User: I am looking at an antibody Fv designed against the GGDEF domain of CC_0091, an uncharacterized signaling protein from Caulobacter vibrioides.

Target: ESLAVICIDLDHFKEANDQHGHLAGDALLVETARRLQSAVQAPSFAARLGGDEFIVVQIAGGDQPAVAAELAGRLIEMLAAPVPFDGQELAMGSSLGVSLYPDDGRTAEALMANADMALYRAKESGRGVYRFFKR

Starting design: VH: QVQLVQSGAEVKKPGASVKVSCKASGYLFLRYYTHWVRQAPGQGLEWMGRIVPVDGETKYAPRLQDRVTMTRDTSTSTVYMELSSLRSEDTAVYYCARQKISDMHEIDVWGQGTTVTVSS VL: DVVMTQSPLSLPVTLGQPASISCKSSQSLLDKNGDNHLNWFQQRPGQSPRRLIYKASYRASGVPDRFSGSGSGTDFTLKISRVEAEDVGVYYCMQSLEFPWTFGQGTRLEIK

How does this antibody sit on the target?

Model: It lies across a mostly helical surface, with the heavy chain making most of the contacts. All structures and binding outcomes here are computed, and none has been checked by experiment. H: and L: mark the heavy and light chains, target residues have no prefix, and numbering is sequential along each chain.

In CDR-H1, H:F29 and H:L30 make backbone hydrogen bonds to E109, while H:R31 forms salt bridges with E53 and D116. H:V54 in CDR-H2 rests on M117. In CDR-H3, H:K100 pairs with E53, H:I101 and H:S102 cover D116, M117 and L119, H:D103 pairs with K123 close to the like-charged D9, and H:M104 lies against Y120, K123 and E124. On the light chain, L:N33 hydrogen-bonds to the K123 backbone, L:D35 pairs with R127, and L:Y58 touches K14.

User: What happens with H:L28S + H:D55N?

Model: Computed binding goes up, and this design becomes the reference. The CDR-H1 leucine only grazes E109 and M112, whereas serine hydrogen-bonds to E109. In CDR-H2, the aspartate has no stable contact, and the neutral asparagine brushes M117. H:R31 also settles against A113, and H:V54 against A110 and A113. The two loops may be seating better, but neither replacement can be credited alone.

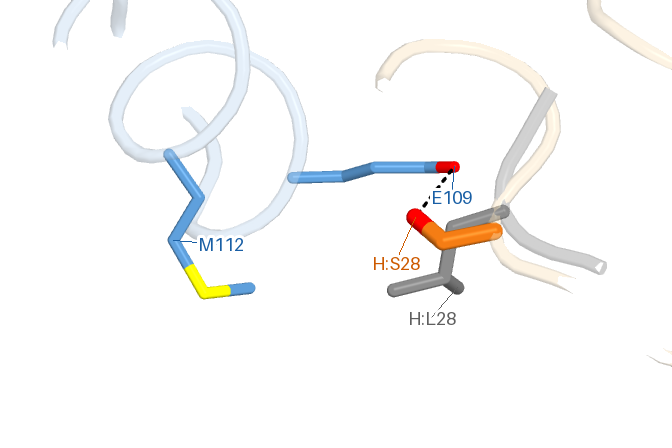
H:L28S beside E109 and M112, with the old side chain in gray, the new one in orange and target residues in blue. In every panel, a dashed line is a polar contact in that particular model; the text counts only contacts that most of the models share.

User: Starting from that reference, what does H:V54W do?

Model: It sends computed binding down sharply. Valine fits against A110 and A113, while the tryptophan design has no reliably predicted pose. Such small alanines let a loop come close to the helix, so there is probably too little room for an indole ring.

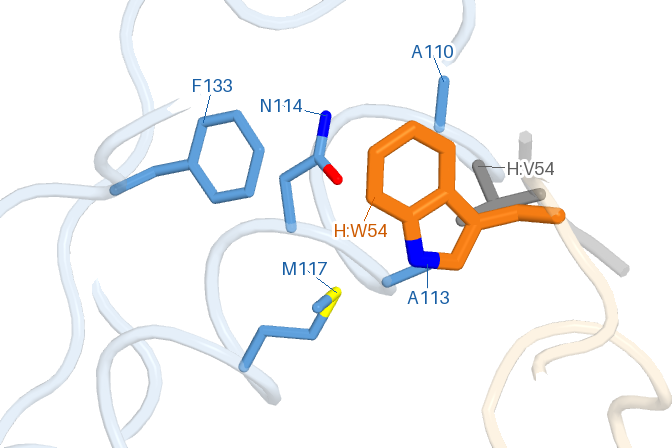
H:V54W with A110, A113, N114, M117 and F133.

User: And H:V54M + H:M104R?

Model: Computed binding again goes far down. Methionine at H:54 keeps A110 but loses A113. Arginine at H:104 keeps Y120 but loses K123 and E124. A poorer fit on the alanines and a positive charge near K123 and R127 could each contribute.

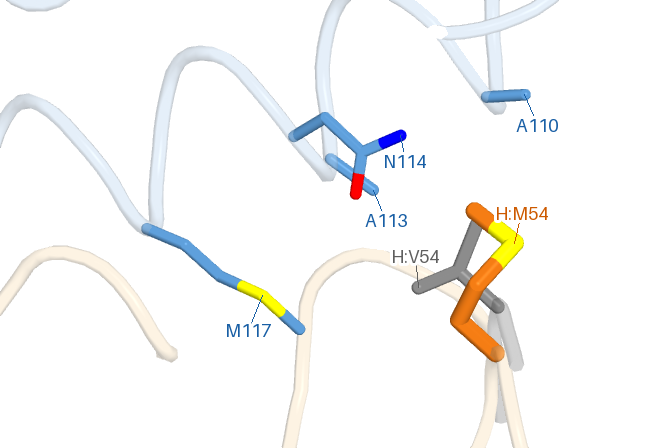
H:V54M with A110, A113, N114 and M117.

User: How does H:S28K + H:M104K compare?

Model: With this pair, computed binding goes down. Lysine at H:28 rests on E109 without the serine's hydrogen bond. Lysine at H:104 leaves Y120 and E124 and lies against K123 and R127. Repulsion from R127 is a plausible cost, though the two replacements are not separated.

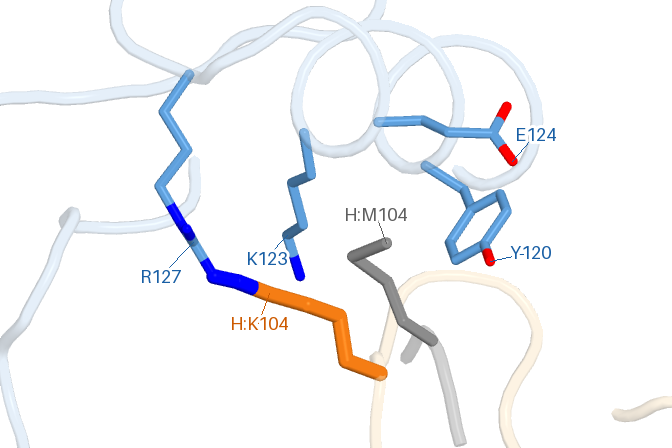
H:M104K among Y120, K123, E124 and R127.

User: What about L:N33Y in CDR-L1?

Model: Computed binding goes down. Asparagine hydrogen-bonds to the backbone of K123 and E124 at the end of a helix. Tyrosine bonds to the backbone of E124 and G126 instead, and spreads over E124, S125 and G126. It touches more of the target, so the contacts give no clear reason for the drop.

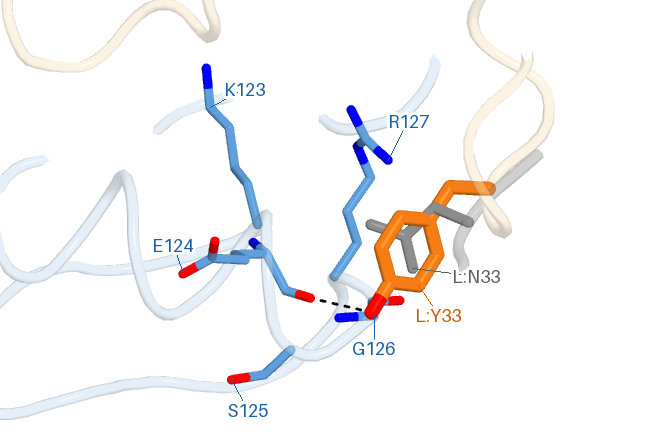
L:N33Y alongside the target stretch from K123 to R127.

User: What does H:N55W do in CDR-H2?

Model: It takes computed binding down. Where asparagine only brushes M117, tryptophan hydrogen-bonds to N114 and lies against N114, M117, F133 and R135. However, H:F29 loses its backbone hydrogen bond to E109. Making room for the ring may shift the neighboring CDR-H1, at a cost the added contacts do not repay.

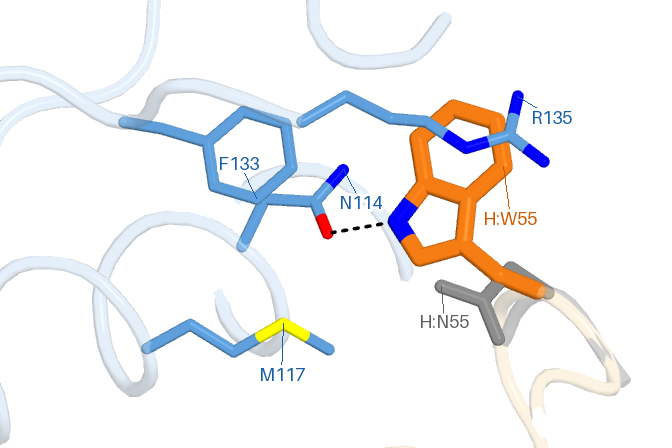
H:N55W with N114, M117, F133 and R135.

User: How does H:S28R + H:S102M fare?

Model: Computed binding goes down a long way. Arginine trades the serine's hydrogen bond for a salt bridge with E109. Methionine at H:102 keeps L119 and the backbone bond to K123, but touches E53 in place of D116. Although H:D103 and H:E106 gain salt bridges with K14, H:F29 and H:L30 lose their bonds to E109, and H:R31 leaves A113. One or both longer side chains may be pushing the heavy chain out of position.

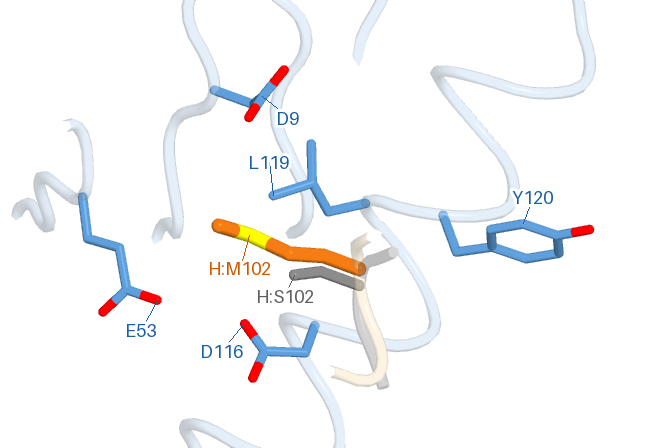
H:S102M with D9, E53, D116, L119 and Y120.

User: And H:S102T + L:N33L?

Model: Computed binding holds about level, so the reference stays. Threonine preserves the serine's contacts with D116 and L119 and its backbone bond to K123, as suits a similar small residue. Leucine at L:33 gives up the asparagine's hydrogen bonds and rests on E124 and G126. Those bonds seem dispensable in this pairing, perhaps offset by new contacts such as H:I101 with A113.

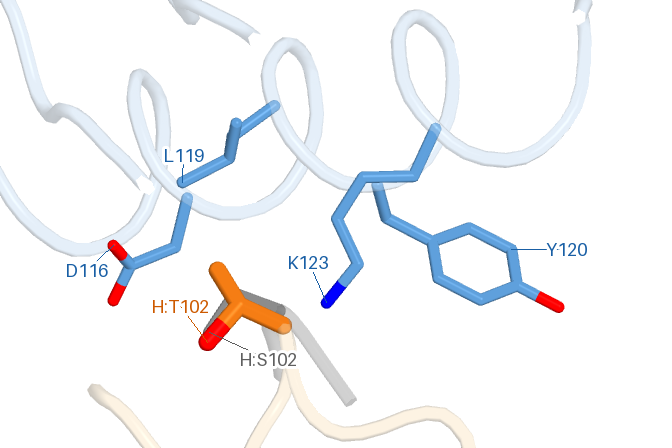
H:S102T with D116, L119, Y120 and K123.

User: What does H:M104L do by itself?

Model: Computed binding probably goes down, though the result is uncertain. Leucine keeps Y120 and E124 but loses the methionine's contact with K123. Its branched shape may fit less easily than a flexible methionine.

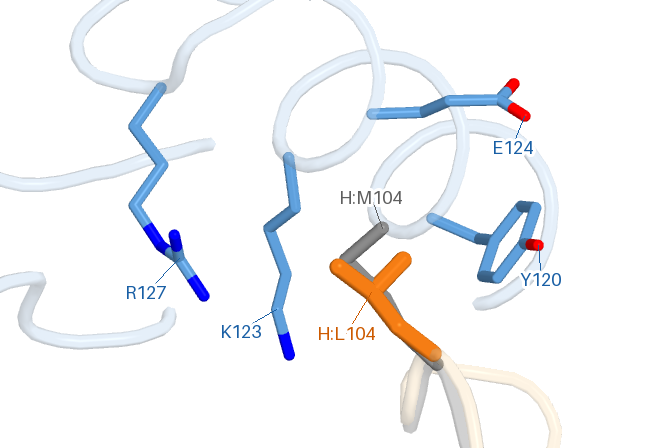
H:M104L among Y120, K123, E124 and R127.

User: What about H:S28A + H:M104P?

Model: There is little change in computed binding. Alanine loses the serine's bond to E109, and the backbone bonds from H:F29 and H:L30 go too. Proline retains only Y120 of the methionine's partners. New salt bridges from H:D103 and H:E106 to K14 may compensate. This also suggests that lost E109 bonds alone do not explain the earlier drops.

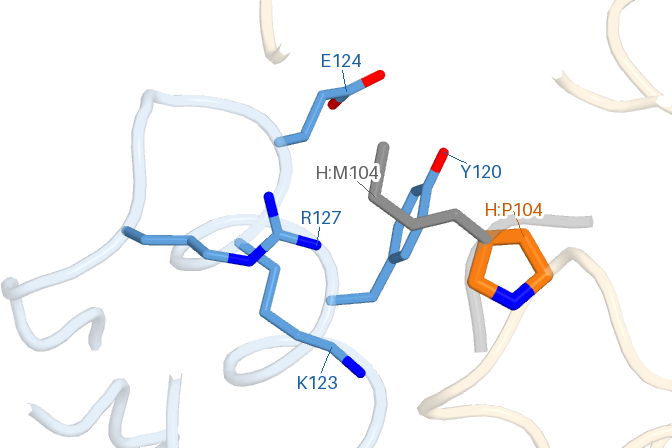
H:M104P with Y120, K123, E124 and R127.

User: How does L:Y58N in CDR-L2 compare?

Model: Computed binding stays about the same. Tyrosine lies against K14, and asparagine keeps that contact while adding a hydrogen bond to it. The aromatic ring appears unnecessary here, but the new bond brings no clear gain.

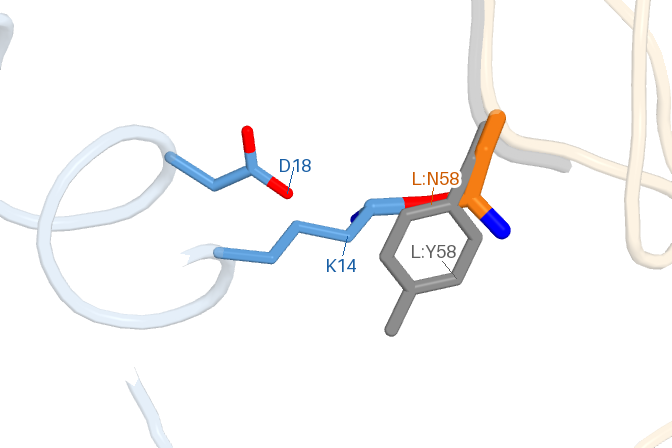
L:Y58N beside K14 and D18.

User: And H:R31K + L:Y58Q?

Model: Computed binding goes down steeply, and the antibody cannot be placed with confidence. In the reference, H:R31 bridges E53 and D116 while lying on M112 and A113, and L:Y58 touches K14. Lysine keeps the charge but lacks arginine's broad guanidinium group, which can engage both acids at once. Since L:58 tolerates asparagine, H:R31K is the likelier cause, although it is not tested alone.

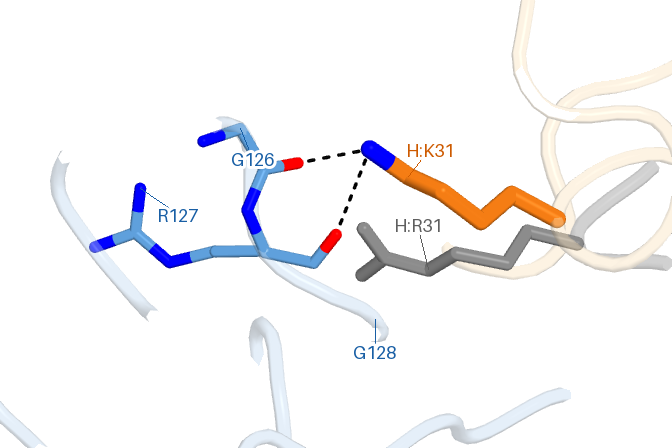
H:R31K, with the old binder laid onto the new pose and G126, R127 and G128 drawn.

User: What happens with H:V52I?

Model: It leaves computed binding essentially unchanged. Valine at this CDR-H2 position only skims M117, and isoleucine does the same despite its extra carbon. The reference still carries just H:L28S + H:D55N.

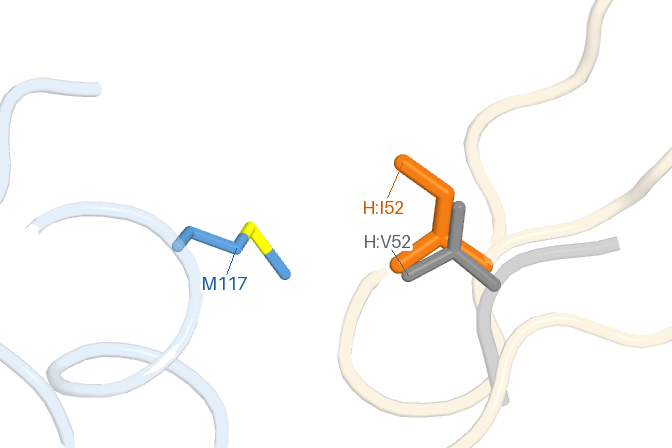
H:V52I beside M117.

User: What about H:S28L + H:M104P?

Model: Computed binding is roughly steady. The restored leucine rests on E109 without a hydrogen bond, and proline again keeps only Y120. Meanwhile, L:Y54 gains contact with K14, and L:Y58 with E15. With proline at H:104, both alanine and leucine serve at H:28, so the serine's hydrogen bond does not look essential.

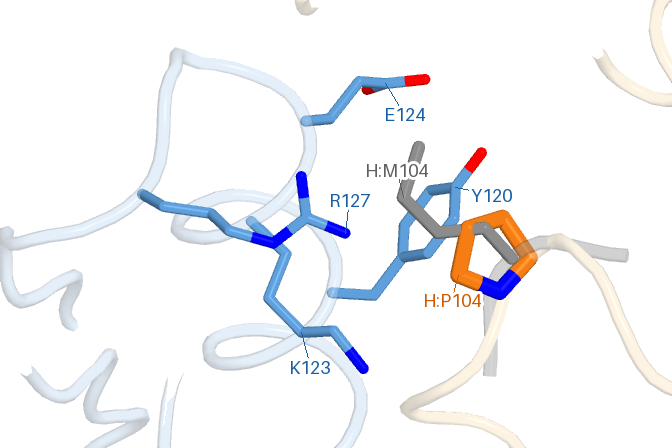
H:M104P among Y120, K123, E124 and R127.

User: How does H:T34I + H:V52M fare?

Model: Computed binding goes up slightly, making this the new reference. Methionine at H:52 settles against M117, which valine and isoleucine only skim, so its longer nonpolar chain may supply the needed reach. Neither threonine nor isoleucine at H:34 in CDR-H1 has a lasting target contact, but an indirect contribution is possible. Elsewhere, L:K32 meets S125 and L:Y54 hydrogen-bonds to K14.

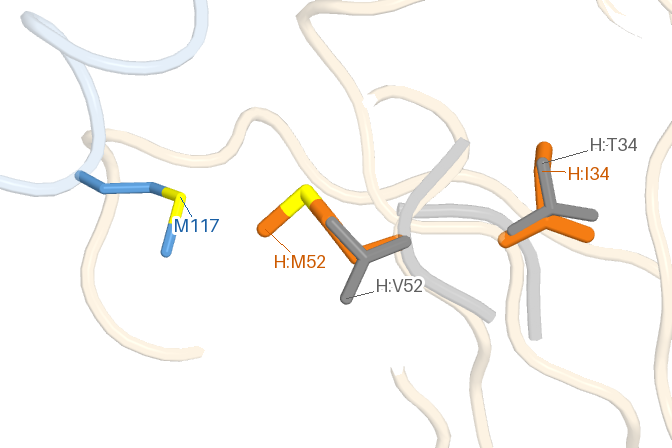
H:V52M and H:T34I, with M117 drawn.

User: What does H:Q99S do?

Model: Computed binding goes up, and the replacement joins the reference. Neither glutamine nor serine at this CDR-H3 position holds a contact with the target. H:M104 even loses K123 and E124, and L:K32 leaves S125, so the contacts do not explain the gain. A smaller residue at the base of the loop might let it take a more suitable shape.

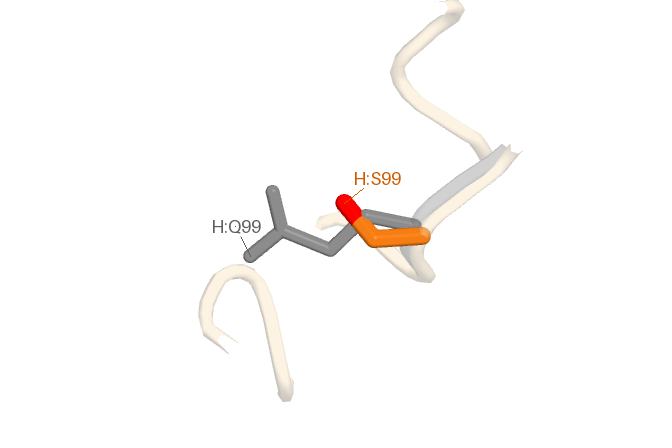
H:Q99S, with no target residue close enough to be drawn.

User: Which design is best overall?

Model: It is the one carrying H:L28S + H:T34I + H:V52M + H:D55N + H:Q99S, with the light chain unchanged. Its computed binding is far above that of the start, and its interface is predicted with confidence.

Its sequence is: VH: QVQLVQSGAEVKKPGASVKVSCKASGYSFLRYYIHWVRQAPGQGLEWMGRIMPVNGETKYAPRLQDRVTMTRDTSTSTVYMELSSLRSEDTAVYYCARSKISDMHEIDVWGQGTTVTVSS VL: DVVMTQSPLSLPVTLGQPASISCKSSQSLLDKNGDNHLNWFQQRPGQSPRRLIYKASYRASGVPDRFSGSGSGTDFTLKISRVEAEDVGVYYCMQSLEFPWTFGQGTRLEIK

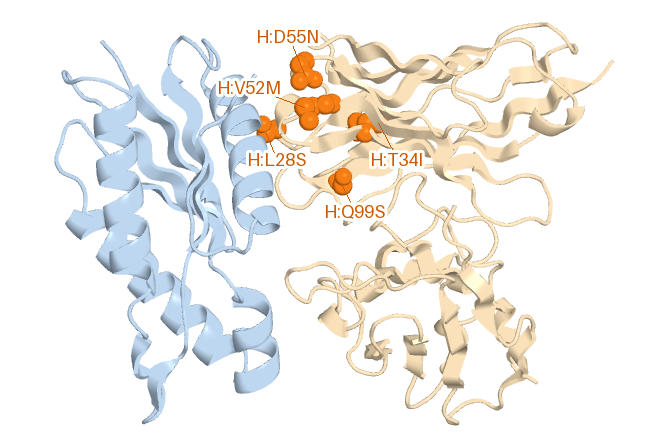
The whole final complex, with the target in pale blue, the binder in pale orange and side chains that differ from the start as orange spheres.

User: What does this target want from a binder?

Model: The predictions favor positive side chains facing the acidic patch, with arginine at H:31 spanning E53 and D116 and lysine at H:100 joining it at E53. Aspartates at H:103 and L:35 meet the basic K123 and R127.

On the helical face, they favor nonpolar residues sized to fit: a compact valine at H:54 over A110 and A113, isoleucine at H:101 on D116 and M117, and possibly methionine at H:52 reaching M117. Serine or threonine suits H:102, and serine is preferred to glutamine at H:99. In the best design, H:M104 and H:H105 both lie on Y120, the histidine adding a hydrogen bond, while H:S28, H:F29 and H:L30 hydrogen-bond to E109 and H:55 is a neutral asparagine.

The predictions argue against tryptophan at H:54 or H:55, tyrosine at L:33 and probably leucine at H:104. On the weaker evidence of paired replacements, they also disfavor lysine at H:31, long positive residues at H:28 or H:104, and methionine at H:54 or H:102. A larger side chain can touch more of this target and still lower computed binding.